# Antibody Fv variants against a bacterial molybdopterin biosynthesis sulfur carrier protein

Target, molybdopterin biosynthesis sulfur carrier protein: MTIFVKLFAGFRENRFKVAKREVKDDCTIADVLEQLGIKEPELGVALIDGRHVTSDQVLHAGVTISLFPKVGGG

Starting Fv, numbered sequentially along each chain: VH: QVQLQESGPGLVKPSQTLSLTCSFSGFSITDELYAYGWIRQPSGKGLEWLAYIYYSGDANYNPSLKSRLTISKDTSKNQVSLKITSVTAADTAVYFCARSYAFLFDYWGQGTLVTVSS VL: DIQMTQSTSSLSASVGDRVTITCRASQRINKLLAWYQQKPGKAVKLLIYYADKLQSGVPSRFSGSGSGTDYTLTISSLQQEDFATYFCQQYYTLPPTFGQGTKLEIK

Predicted complex (target, then binder):
Amino acid sequence: MTIFVKLFAGFRENRFKVAKREVKDDCTIADVLEQLGIKEPELGVALIDGRHVTSDQVLHAGVTISLFPKVGGG
Amino acid sequence: QVQLQESGPGLVKPSQTLSLTCSFSGFSITDELYAYGWIRQPSGKGLEWLAYIYYSGDANYNPSLKSRLTISKDTSKNQVSLKITSVTAADTAVYFCARSYAFLFDYWGQGTLVTVSS
Amino acid sequence: DIQMTQSTSSLSASVGDRVTITCRASQRINKLLAWYQQKPGKAVKLLIYYADKLQSGVPSRFSGSGSGTDYTLTISSLQQEDFATYFCQQYYTLPPTFGQGTKLEIK
């Protein structure tokens, strides 16, 4: 299925700002983090179409996810 | 320390465009973690979110007002601005600027009153 | 949009009182609720986020609680500087929306 991934601040380094990705049908935000080499403690906020979600949230086709690192450089 | 300061016209006539500016000090609006935006409060009423903008230029608008709002940034002045077109008395409010981390507003300005009157 | 309701618009109390202010969301918001303090002519101050987390620099007499649709702000021993208007806000989804405010006045 097709999803869109937005990365913010330091998550963009050596990656991308926005990307269209083909992923498996039961893909979660945690799966996307693993594929990007982002560790869960580095994640501050995850959004699906402007809604806060947790990393175990299952994705569906056509969503835009936004991934923010933690505040304060922590 | 982080400070935000609104600047506005005070008085605007109906049908004109209201322009507001927020000046930031103690941090740069080039910080990509935050959005910078506007919230208003009509007299004796609740707060209403209007818009915010990221350093990238990505903007989000309150859908009920989207056709009349334009948010912009001037990185060289460390400023964010809002325009509201075709104002009426319903746009009379105190206007606040604020910094947002994923819709949580951690720093606000003091607010500036704008009155729409003939 | 998610409506936020503060059923009490104004509340009178004395220094030293325990005060509770309530906020209700029109749907579940997963504790993604903030409390703000507003004084005339001053910058609005974030007090509480995630329903019960104290913002840095906020006195420990402030606390929050709640889940689902019902949330509360508590001031355990009211101080002179705590007379202000208090707003709740959901940040679960766009657009972020606010309660109408509860004005806390000196008795």

All structures here are computed rather than measured, so every effect on binding is a prediction.

## CDR-L3 and the target loop at Arg51 and His52

Design 1 introduces VL Tyr91Phe into the starting Fv, the initial incumbent. The tyrosine lies against target His52 and hydrogen-bonds to it through its own backbone. The mutation is predicted to impair binding. No reliable bound arrangement emerges, so the new contacts are unknown. Phenylalanine retains both ring and backbone, which suggests a role for the hydroxyl that the original contacts do not explain.

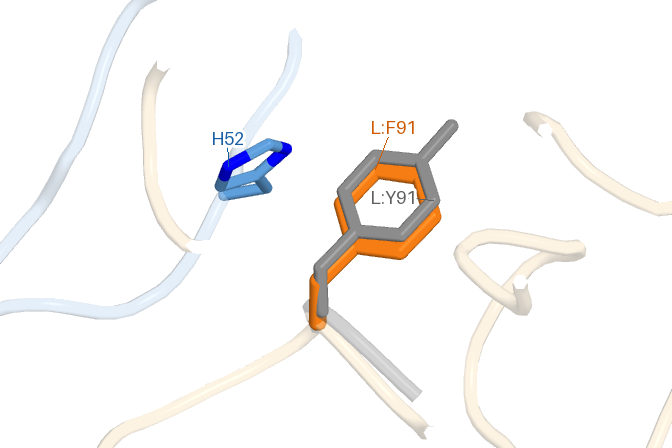
VL Tyr91Phe beside target His52, with the old side chain in gray, the new one in orange and the target in blue. Only one of the repeated predictions is pictured each time, with dashes for its possible hydrogen bonds; the text goes by what most predictions agree on, which may be fewer bonds.

Design 2 carries VL Thr93Leu, replacing a threonine that rests against target Arg51. Predicted binding is impaired, and the complex cannot be modeled with confidence. A longer, wholly nonpolar side chain may be a poor neighbor for the charged arginine.

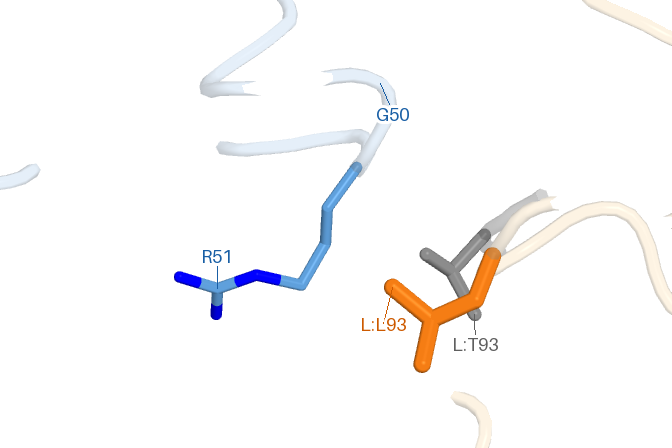
VL Thr93Leu overlaid on the incumbent's pose, with target Gly50 and Arg51.

## Contacts around target Arg12 and Gly50

In design 3, VH Glu32Tyr replaces a CDR-H1 glutamate that lies along target Arg12 and forms a salt bridge with it. This is predicted to impair binding, and the placement of the Fv becomes uncertain. Tyrosine can stack against arginine but offers no negative charge, so loss of the ion pair is the likely cause.

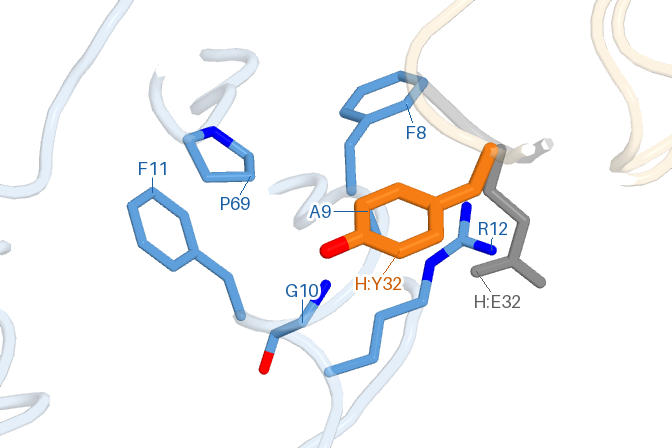
VH Glu32Tyr superimposed on the incumbent's pose, with target Phe8 through Arg12 and Pro69.

Design 4 makes the mutation VL Leu94Tyr in CDR-L3, where the leucine only grazes target Gly50. The prediction is impaired binding, with no dependable structure to inspect. The marginal original contact explains little, although the bulkier ring might crowd the interface or disturb the antibody's own loops.

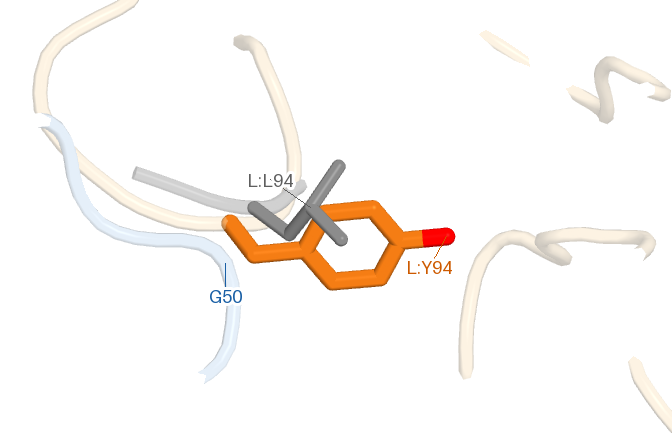
VL Leu94Tyr placed on the incumbent's pose, near target Gly50.

Design 5 alters CDR-H3 with VH Phe103Arg. The phenylalanine ring sits against target Leu47, Gly50 and His52. Arginine here is predicted to impair binding. Its contacts cannot be assigned, but a long, flexible cation plausibly fits poorly in a site that accommodates a ring, particularly with target Arg51 in the same loop.

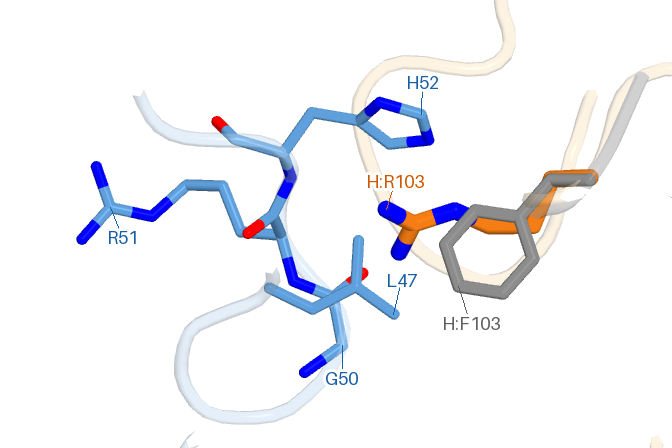
VH Phe103Arg overlaid on the incumbent's pose, with target Leu47, Gly50, Arg51 and His52.

Design 6, VL Thr93Ser, returns to the threonine that contacts target Arg51. This mutation is also predicted to impair binding and leaves the binding mode unresolved. Serine keeps the hydroxyl but lacks the methyl group. Together with the leucine result, this suggests that the position suits threonine's compact, branched shape, and that a hydroxyl alone is insufficient.

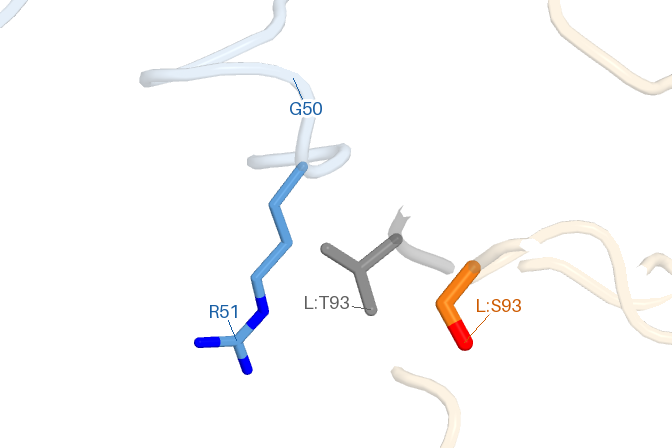
VL Thr93Ser with target Gly50 and Arg51.

## The CDR-H1 and CDR-H3 surface

Design 7 contains VH Tyr34Asn, at a CDR-H1 position that makes only glancing contact with target Val71. Binding is predicted to be impaired, and no trustworthy model of the complex results. So light a contact does not account for the effect; the ring may instead help support the neighboring loops.

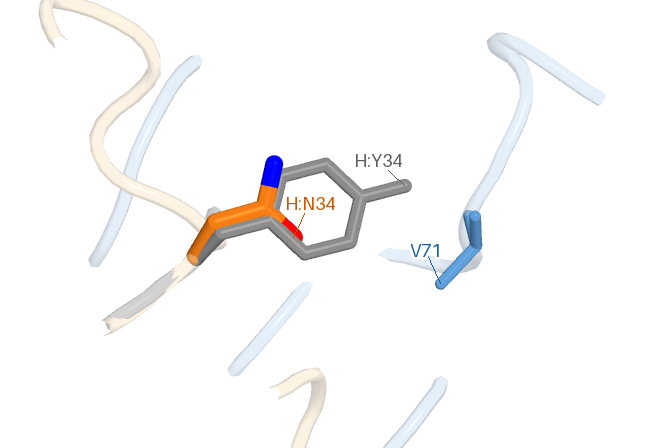
VH Tyr34Asn superimposed on the incumbent's pose, beside target Val71.

In design 8, the mutation is VH Tyr101Leu. This CDR-H3 tyrosine packs against target Val45 and Val71 and hydrogen-bonds to the backbone of target Pro69. Leucine is predicted to impair binding, with the bound geometry left in doubt. It is hydrophobic, but its side chain cannot form that hydrogen bond and probably covers the valines less well.

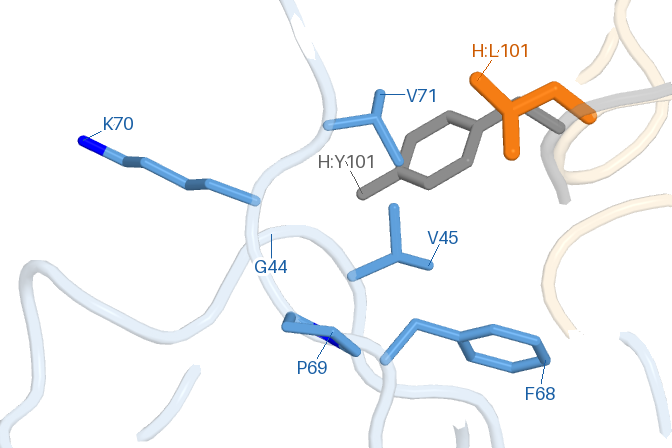
VH Tyr101Leu among target Val45, Phe68, Pro69 and Val71.

Design 9, VH Phe103Tyr, adds a hydroxyl to the ring that contacts target Leu47, Gly50 and His52. Predicted binding is essentially unchanged, and the incumbent stays. The tyrosine hydrogen-bonds to the backbone of target Gly50 and still packs against Gly50 and His52, but no longer against Leu47. Elsewhere, VH Tyr34 gains packing with target Val71, while VH Tyr54 loses its contact with target Phe68. These gains and losses appear to cancel.

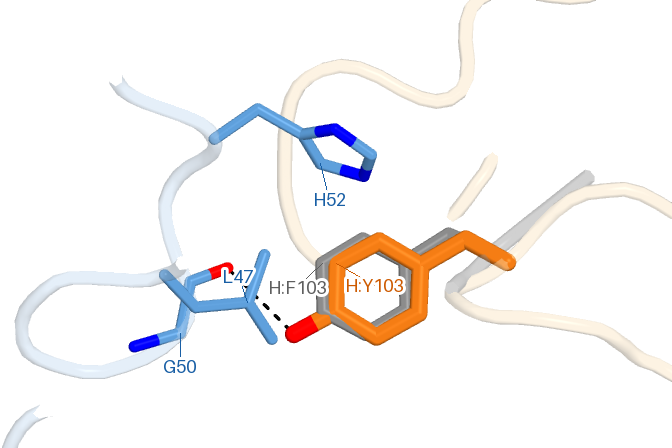
VH Phe103Tyr with target Leu47, Gly50 and His52.

Design 10 introduces VH Ala102Pro. The alanine touches target Val45, and its backbone forms a hydrogen bond with target His52. The change is predicted to impair binding, and the Fv cannot be placed reliably. Proline lacks an amide hydrogen and restricts backbone angles, either of which could disrupt that bond or reshape CDR-H3.

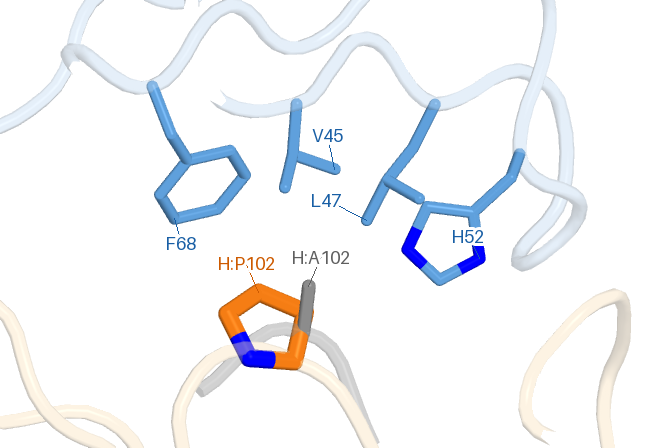
VH Ala102Pro with target Val45, Leu47, His52 and Phe68.

## Aromatic residues facing the target's Gly50 to His52 loop

Design 11 carries VL Tyr92Phe in CDR-L3. The tyrosine lies against target Arg51 and shares a backbone-to-backbone hydrogen bond with target His52. The mutation is predicted to improve binding, and this design replaces the starting Fv as the incumbent. Phenylalanine preserves both interactions and also packs against target His52. Removing the hydroxyl may let the residue settle more closely onto the loop.

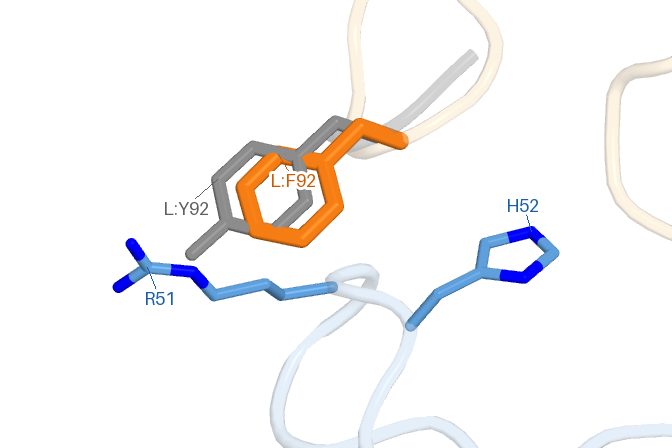
VL Tyr92Phe beside target Arg51 and His52.

Design 12 adds VL Tyr91His to the new incumbent, changing the residue that engages target His52 through packing and a backbone hydrogen bond. Histidine is predicted to impair binding severely and is not retained. No credible pose is available to show why. Since phenylalanine is also unfavorable here, the position may need tyrosine's combination of a large ring and a terminal hydroxyl.

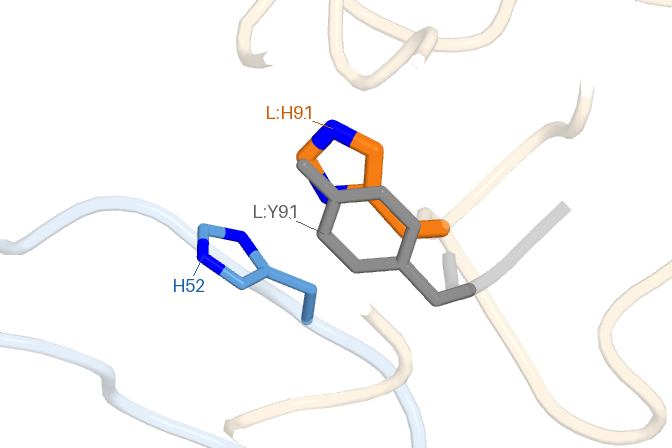
VL Tyr91His beside target His52.

Design 13 makes the mutation VH Phe103His, again at the ring that meets target Leu47, Gly50 and His52. It is predicted to improve binding greatly, and it joins VL Tyr92Phe in the incumbent. The histidine hydrogen-bonds to the backbone of target Gly50 and gives up the packing that phenylalanine made. Tyrosine bonds to the same residue without net benefit, so the bond alone is an incomplete explanation. A compact polar ring may reach that backbone with less disturbance than tyrosine and without arginine's length and permanent charge, although those variants lack VL Tyr92Phe and are not exact comparisons.

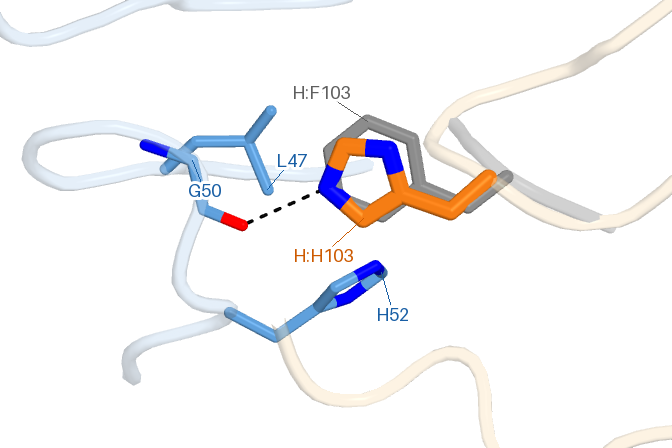
VH Phe103His with target Leu47, Gly50 and His52.

## Aliphatic contacts from the CDR1 loops

In design 14, VH Leu33Val shortens a CDR-H1 side chain that, in the incumbent, contacts target Ala9, Phe68, Pro69 and Val71. The prediction is impaired binding, so leucine stays. Valine still touches target Phe68 and Val71 but loses Ala9 and Pro69. It is probably too short to span this hydrophobic patch.

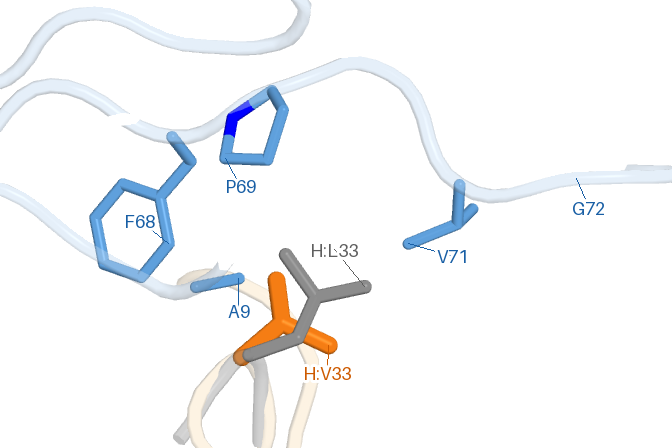
VH Leu33Val with target Ala9, Phe68, Pro69 and Val71.

Design 15 introduces VL Leu32Ile in CDR-L1, where the leucine rests on target His52. This mutation is predicted to improve binding and is carried forward. Isoleucine contacts the same residue, so the gain is not explained by a new partner. Branching closer to the backbone may give a snugger or less mobile fit against the imidazole ring.

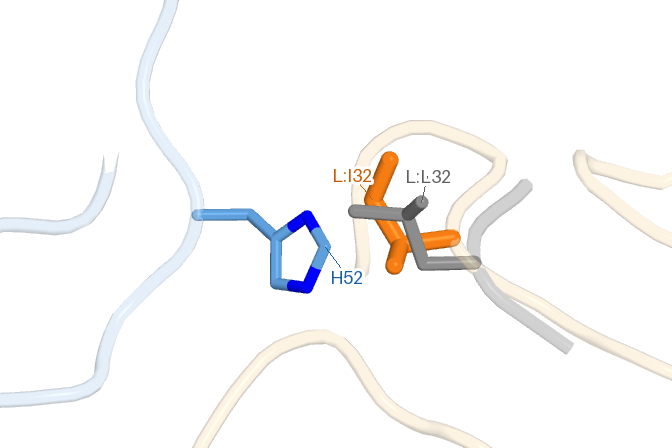
VL Leu32Ile beside target His52.

## The interface as a whole

Design 15 ranks best overall. It combines VH Phe103His with VL Leu32Ile/Tyr92Phe, a set predicted to improve binding greatly over the starting Fv.

Final Fv: VH: QVQLQESGPGLVKPSQTLSLTCSFSGFSITDELYAYGWIRQPSGKGLEWLAYIYYSGDANYNPSLKSRLTISKDTSKNQVSLKITSVTAADTAVYFCARSYAHLFDYWGQGTLVTVSS VL: DIQMTQSTSSLSASVGDRVTITCRASQRINKILAWYQQKPGKAVKLLIYYADKLQSGVPSRFSGSGSGTDYTLTISSLQQEDFATYFCQQYFTLPPTFGQGTKLEIK

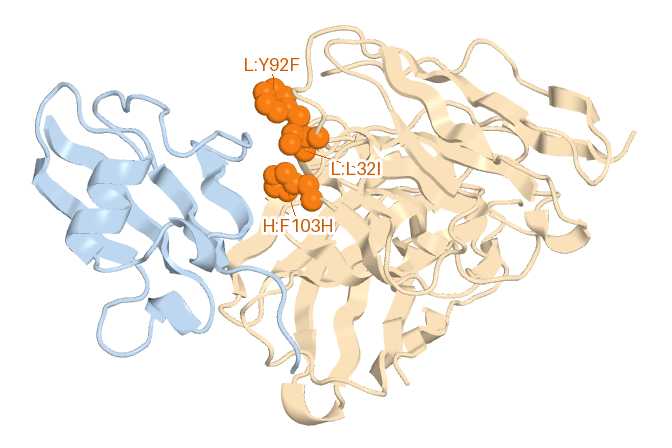
The final complex, with the target in pale blue, the Fv in pale orange and the side chains of VH Phe103His and VL Leu32Ile/Tyr92Phe as orange spheres.

The predictions favor a binder that fits closely around the target loop from Gly50 to His52, which every retained mutation contacts. They prefer a small polar ring, histidine, at VH 103 to bond with the target backbone, isoleucine at VL 32 against target His52, and phenylalanine at VL 92 across target Arg51 and His52. VL Tyr91 and VH Ala102 are best kept, with their backbone hydrogen bonds to target His52, as is VL Thr93 beside target Arg51.

On the adjoining hydrophobic surface, the models favor side chains with sufficient reach: VH Leu33 over target Ala9, Pro69 and Val71, and VH Tyr101 over target Val45, Phe68 and Val71, with its hydrogen bond to the Pro69 backbone. An acidic residue at VH 32 complements target Arg12. The final model also places VH Tyr54 against target Phe8 and Phe68 and pairs VH Asp58 with target Lys6, although no design varies either position.

The predictions argue against shortening VH Leu33, removing the charge of VH Glu32, or placing leucine at VH 101, proline at VH 102 or arginine at VH 103. Light contact does not make a position free to change, as VH Tyr34 and VL Leu94 illustrate. Similar rings are not interchangeable either: phenylalanine is favored at VL 92 and histidine at VH 103, yet both are predicted to impair binding at VL 91.